Designing a minibinder for a carrier domain-containing protein

Target sequence: MSTSWGPDFEEVVRGFLPFLDEGEPLTAETDLRDAGLDSLGTVELLGKLEAQYDVRFADEALSPETFTTPGTLWAAVARLSETQAH

Starting binder: SPVKSPLDARILAVAQRIAPRLRRVIARRHGEERARRYDAAIGRARTPREMGSTLIKYYVMMLIFEGESAARSFRALGIEPLMDELRRLLRQ

The two are predicted to dock like this:
């Protein structure tokens, strides 16, 4: 299964998913909440993604849909990177 | 870019006075380890914009993941008093 993100994104996200087994693949369809993502974990995850990709999450990017799967989360990062290009 | 104006310093001082109340909400709901990470996040915020962004993210994520009741406590004990203090400060 291929993903649109690279290993840096995957490493960061896995750090916030305590219920995802080490050998279990992170896919675009993985349910982030079932994998253990919670409210304050998400705040920390956002901070790391903002620093790593030089983006800021605001407005519609802070919607429930964004945090459903790695696919929706990566789509938000990619979209923000394109629209906030400096 | 960081801006060190007298107004920014006053805003950050107000936020620092409110931060312990927000920390208590987090410690009570999520435990001490999460509260220590909140302390670190607050410590990294060097401008009013960074501080505001940090606090808003805590509020919004509590709203999304835990619902309005959880988010209301965070808003009422921290964000609303901070905004009240800022309005008071800016009026002189």
């Amino acid at each position: 299964m291929s993903t649109s993100w690279g290993p840096d994104f995957e490493e960061v996200v896995r750090g916030f998913l305590p219920f995802l087994d080490e050998g279990e693949p992170l896919t675009a369809e993985t349910d982030l909440r079932d994998a253990g993502l919670d409210s304050l974990g998400t705040v920390e995850l956002l901070g790391k993604l903002e620093a790593q990709y030089d983006v800021r999450f605001a407005d519609e990017a802070l919607s429930p849909e964004t945090f459903t799967t790695p696919g929706t989360l990566w789509a938000a990062v990619a979209r923000l990177s394109e629209t906030q290009a400096h | 870019s960081p801006v060190k104006s007298p107004l920014d310093a006053r805003i950050l001082a107000v936020a620092q006075r409110i931060a312990p109340r927000l920390r208590r909400v987090i410690a009570r709901r999520h435990g001490e380890e999460r509260a220590r990470r909140y302390d670190a996040a607050i410590g990294r915020a060097r401008t009013p914009r960074e501080m505001g962004s940090t606090l808003i993210k805590y509020y919004v994520m509590m709203l999304i993941f835990e619902g309005e009741s959880a988010a209301r406590s965070f808003r009422a004990l921290g964000i609303e008093p901070l905004m009240d203090e800022l309005r008071r400060l800016l009026r002189q």

All structures here are generated by a model, and the effects on binding are computed from them, not measured.

1. Problem: What does Y58W, in the binder's third helix, do to the starting design? Solution: It is predicted to be tolerated, with no real gain. Tryptophan covers target L40 and V43 as tyrosine does, suggesting that either aromatic ring suits this hydrophobic patch. Elsewhere, binder M61 reaches target L62, while binder R34 loses its salt bridge to target D38. The starting design remains the parent, the best so far, on which the next mutant is built.

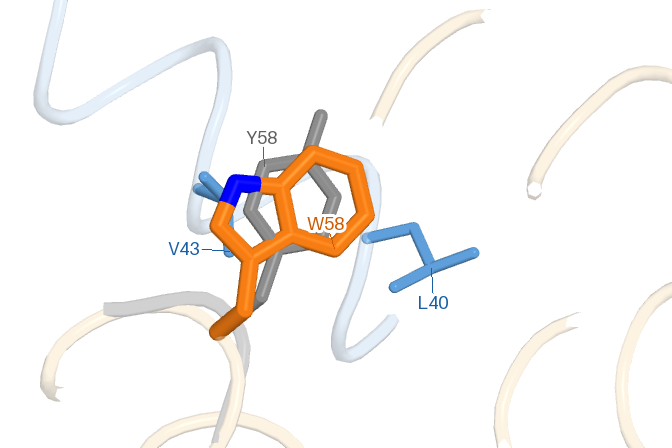
Y58W beside target L40 and V43, with the old side chain gray, the new one orange and target residues blue. Throughout, dashed lines are the polar contacts of just the one model drawn; a bond that most other predictions lack is treated as absent in the text.

2. Problem: How does S53D+T54L, on the same helix, compare with the parent? Solution: Predicted affinity rises. Neither original residue has a lasting contact, whereas D53 forms a salt bridge with target R56 and L54 grazes target V43. Binder K57 also settles against target V43, F57 and L62, though binder M61 leaves target L46. The charge pair is a plausible contributor, but neither change is tested alone. Both are carried forward.

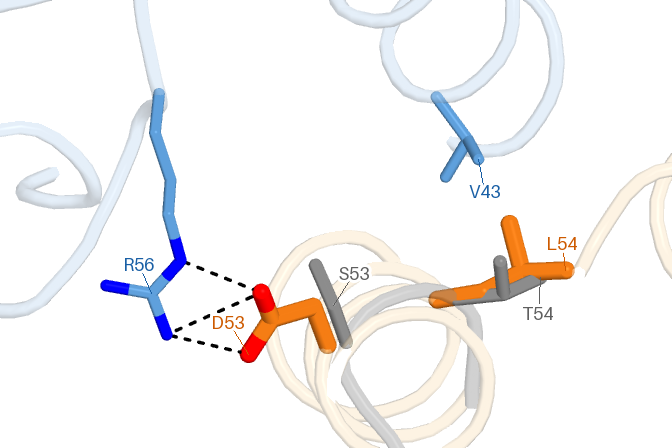
S53D+T54L with target V43 and R56.

3. Problem: What follows from D53E+Y58M? Solution: The calculation strongly disfavors it. The longer acid still pairs with target R56, but methionine only brushes target V43, where the ring covered both L40 and V43. Binder K57 loses target F57 and L62, and a few contacts appear elsewhere. Losing the ring may be the main cost, although the changes are not separated. The parent stays.

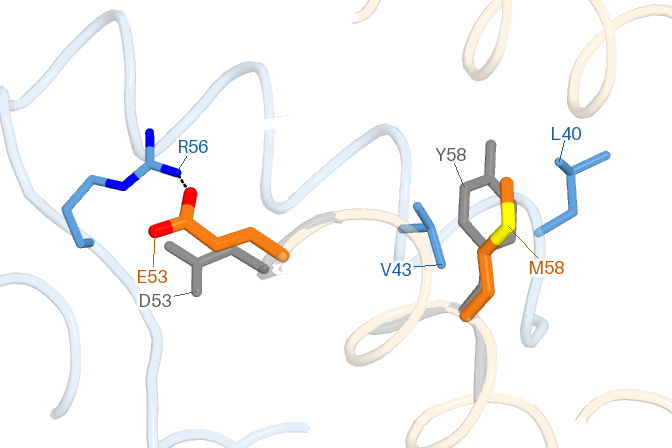
D53E+Y58M with target L40, V43 and R56.

4. Problem: How does T47S+K57L, spanning a binder loop and the third helix, fare? Solution: It comes out ahead in the prediction. Position 47 has no stable contact either way. Leucine at 57 gives up lysine's salt bridge to target E50 and its contact with target F57, but keeps target V43, L46 and L62, a nonpolar surface that probably suits an uncharged side chain. Binder R49 also no longer lies close to the like-charged target R56. The pair shares the credit and enters the parent.

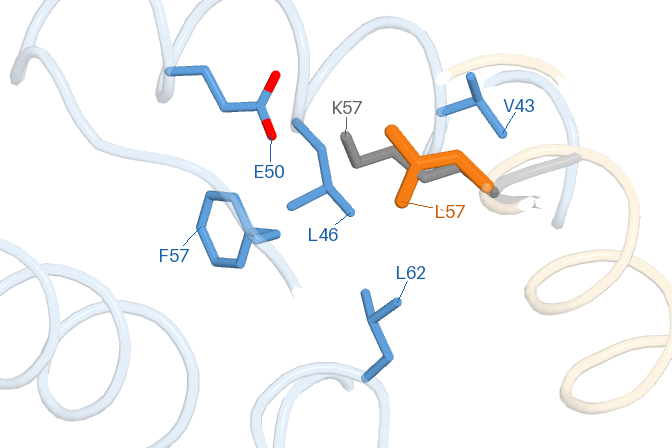
K57L with target V43, L46, E50, F57 and L62.

5. Problem: What is the effect of H30V in the binder's first helix? Solution: This mutant is much less likely to bind, by the model. Valine still touches target L40, but the third helix loses contacts: binder M62 with target L40, binder F65 with target F67, and binder E66's hydrogen bond to target S39. Histidine may help position the neighboring helix, so it stays.

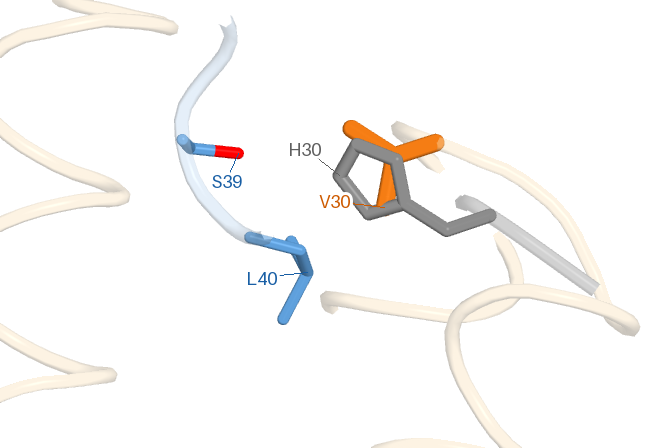
H30V with target S39 and L40.

6. Problem: And I26L, one turn earlier? Solution: Predicted affinity falls. Both isomers lie against target L40, yet binder I64 loses its backbone hydrogen bond to target R33. The local contacts do not explain this distant effect. Isoleucine is retained.

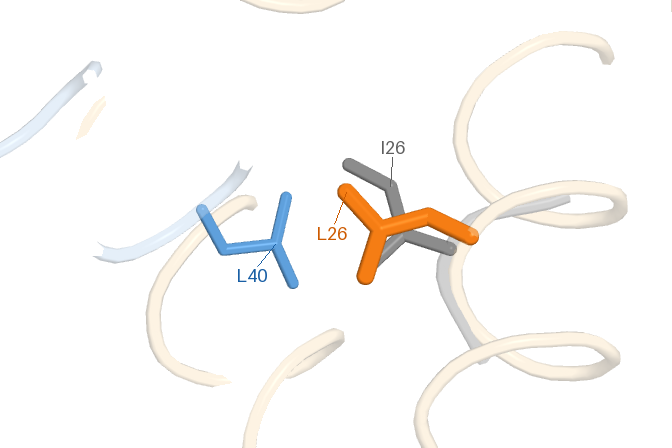
I26L beside target L40.

7. Problem: What happens with R37A+Y58I, in the binder's second and third helices? Solution: The pair is predicted to be very damaging, and the model cannot place the binder reliably. Alanine cannot make arginine's salt bridge to target E44, and isoleucine lacks the ring that covers target L40 and V43. Either loss could be responsible, and neither change is kept.

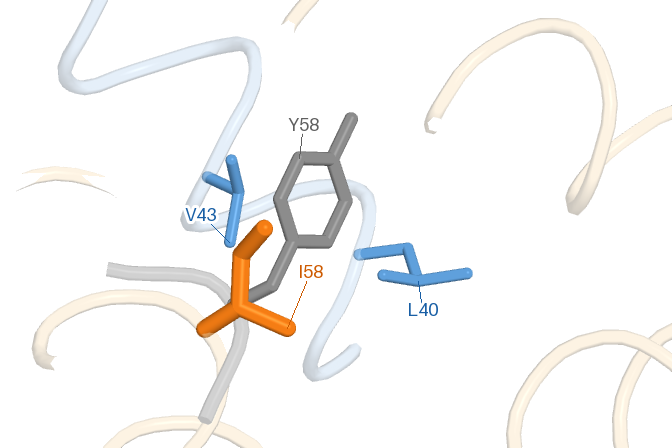
Y58I with target L40 and V43.

8. Problem: How does the third helix respond to M62Y? Solution: Predicted affinity is essentially unchanged. Methionine touches target L40; tyrosine reaches S39 as well, and binder F65 gains a backbone hydrogen bond to target R33. There seems to be room for a ring, but the added contacts bring no clear benefit. The parent keeps methionine.

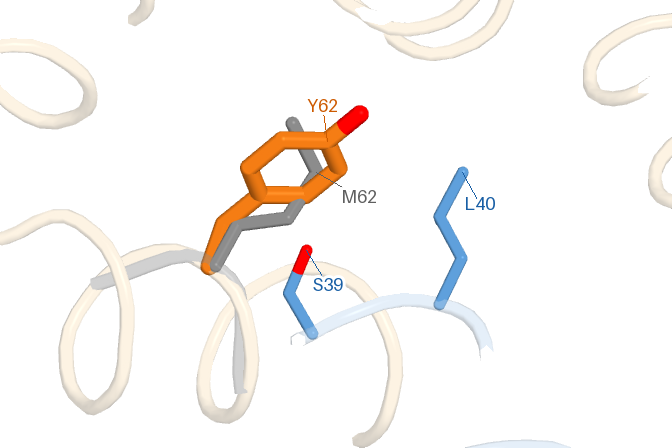
M62Y with target S39 and L40.

9. Problem: Where does R37Q+F65M stand against the parent? Solution: It comes out far behind in the prediction, with no dependable binding arrangement. Neutral glutamine cannot form the salt bridge to target E44. Flexible methionine replaces a third-helix ring that nestles among target R33, L37, D38, S39, T42 and F67. Both losses could matter, and the pair is dropped.

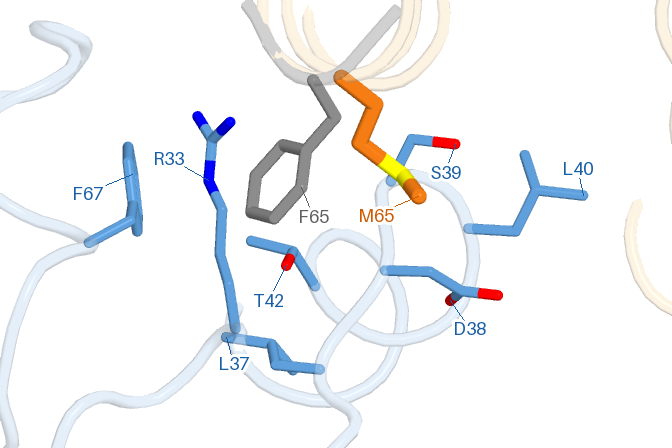
F65M, overlaid on the parent's pose, with target R33, L37, D38, S39, L40, T42 and F67.

10. Problem: What about the adjacent changes I64V+F65I? Solution: They are heavily disfavored by the calculation. Binder I64 touches target S63, P64 and F67 and hydrogen-bonds through its backbone to target R33; valine keeps only P64. Isoleucine at 65 retains just target R33 and S39. Two smaller side chains apparently leave this region underfilled, and the parent stands.

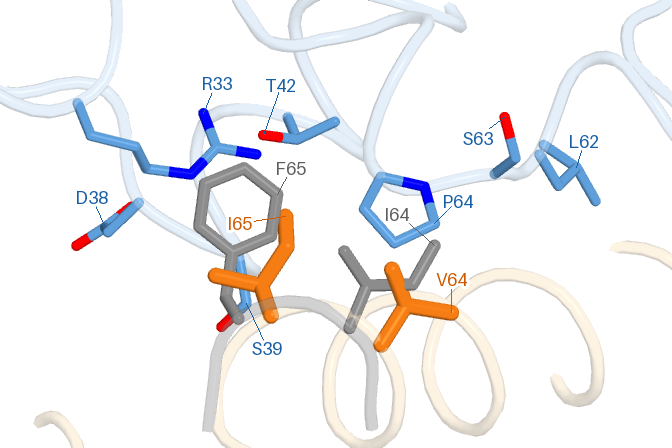
I64V+F65I with target R33, D38, S39, T42, L62, S63 and P64.

11. Problem: What does the charge reversal E66K do at the end of the third helix? Solution: Predicted affinity drops sharply, and the binder's placement becomes uncertain. Glutamate can accept a hydrogen bond from target S39, which lysine's charged amine cannot. That suggests a need for an acceptor, so E66 stays.

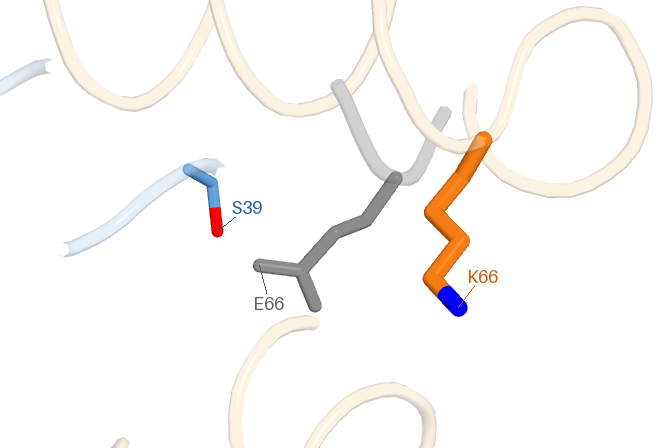
E66K beside target S39.

12. Problem: How does H30T+R37Y affect the first two helices' hold on the target? Solution: By the model, binding becomes far less likely, and no trustworthy complex emerges. Threonine replaces the histidine against target L40, while tyrosine removes the charge facing target E44. Since H30V alone is damaging in the prediction, position 37 need not be the cause. Both changes are discarded.

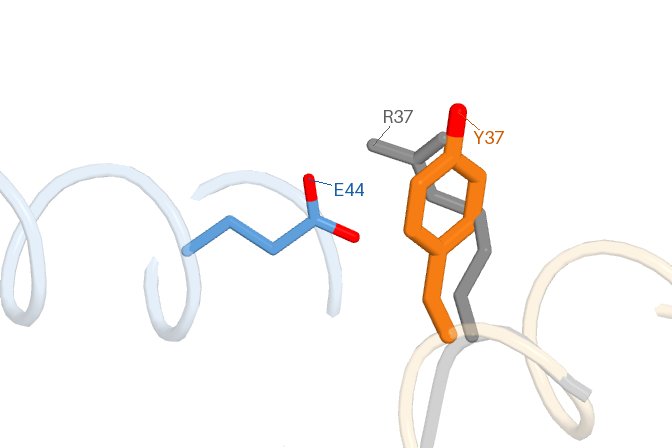
R37Y, overlaid on the parent's pose, with target E44.

13. Problem: What comes of adding two aromatic rings with I26F+R34Y? Solution: The mutant falls well behind in the prediction. Phenylalanine loses isoleucine's contact with target L40. Tyrosine, in the second helix, still touches L40 but trades the salt bridge to target D38 for a hydrogen bond. Binder H30 and M62 also leave target L40, although binder R37 reaches it. The rings may disturb the cluster around that leucine, and neither is adopted.

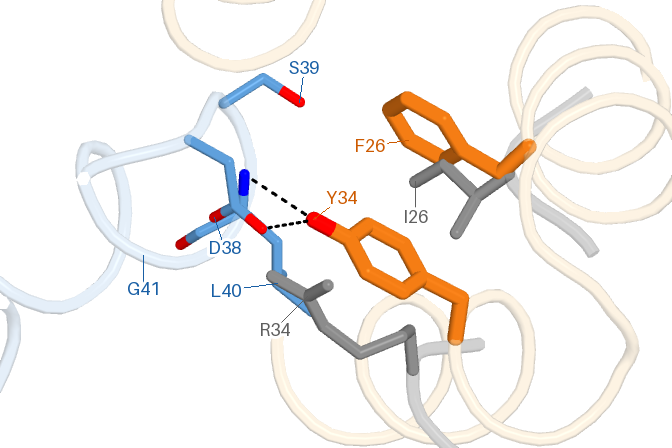
I26F+R34Y with target D38, S39, L40 and G41.

14. Problem: What does F65L do on its own? Solution: It is predicted to be severely damaging, leaving the model unsure where the binder sits. Leucine is hydrophobic too, but probably cannot span the site between target R33 and F67 as the flat ring does. Phenylalanine stays.

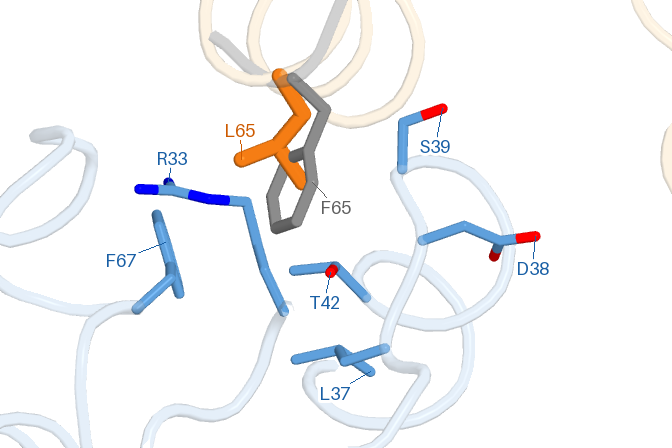
F65L with target R33, L37, D38, S39, T42 and F67.

15. Problem: And the combination L57A+F65L? Solution: Predicted affinity falls steeply. Alanine keeps target V43 but loses L46 and L62, and leucine at 65 touches only target R33 and S39. Binder I64 also loses target R33 and F67. F65L alone already carries a large computed penalty, so alanine's share is unknown. The parent is unchanged.

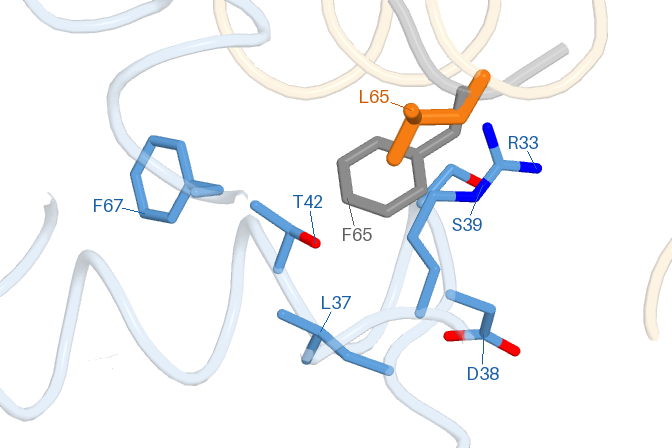
F65L with target R33, L37, D38, S39, T42 and F67.

16. Problem: How does M61L, within the third helix, compare? Solution: It is favored by the calculation. Leucine keeps target T42, V43 and F67 but gives up methionine's contacts with target S39, L46 and L62, while binder L57 leaves target V43. The contacts do not explain the gain; perhaps the less flexible side chain fits at lower cost. This mutant becomes the parent.

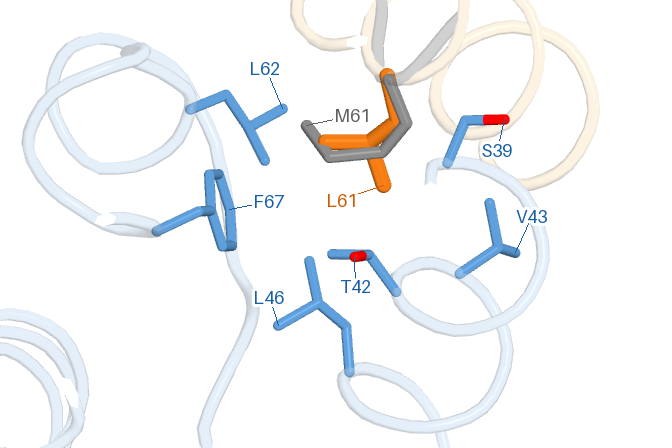
M61L with target S39, T42, V43, L46, L62 and F67.

17. Problem: What does F65I do in this parent? Solution: The mutant comes out behind in the prediction. Isoleucine retains target R33, S39 and T42 but loses L37, D38 and F67, while binder E66 moves against target S39. As with the other replacements here, the ring's breadth seems to be missed. F65 is kept.

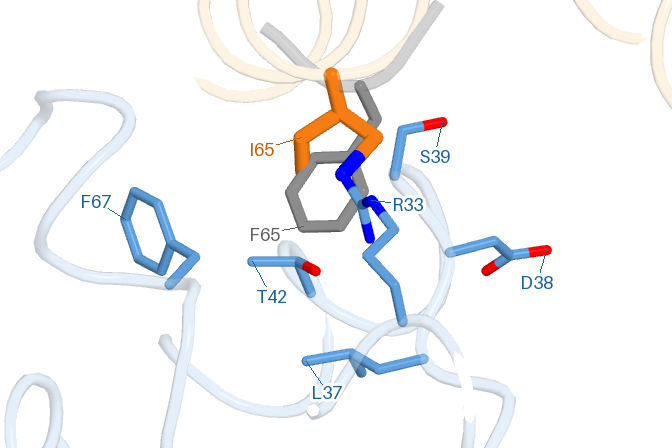
F65I with target R33, L37, D38, S39, T42 and F67.

The best design is mutant 16, carrying T47S+S53D+T54L+K57L+M61L. It is far ahead of the start in the prediction, and its interface is modelled with confidence.

Final binder: SPVKSPLDARILAVAQRIAPRLRRVIARRHGEERARRYDAAIGRARSPREMGDLLILYYVLMLIFEGESAARSFRALGIEPLMDELRRLLRQ

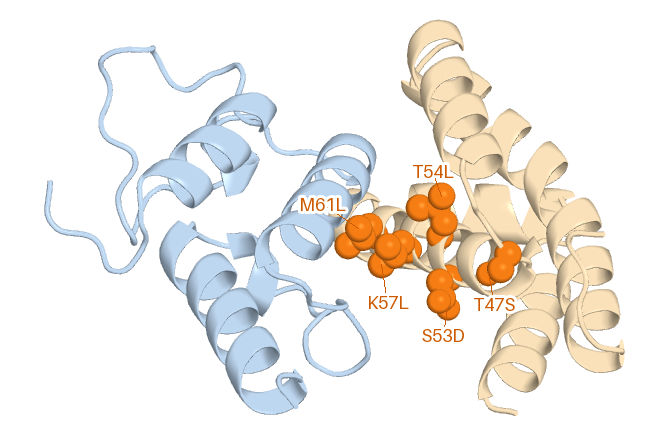
The final complex, with the target pale blue, the binder pale orange and side chains that differ from the start as orange spheres.

For this target, the predictions favor a hydrophobic third helix flanked by polar partners. Binder F65 suits the site between target R33 and F67, and an aromatic ring at binder 58, tyrosine or tryptophan, covers target L40 and V43. Leucine is preferred to methionine at binder 61, while binder L57 and I64 lie against target L62 and P64, respectively. Binder I26, H30 and M62 surround target L40, with tyrosine also tolerated at 62.

Around this core, the favored design pairs binder R34 with target D38, binder R37 with target E44 and binder D53 with target R56, though these positions vary only in double mutants. Binder E66 supplies a hydrogen-bond acceptor for target S39. The predictions argue against aliphatic replacements for binder F65, lysine at 66, valine at 30 and leucine at 26, and against assuming that more contacts make a better design.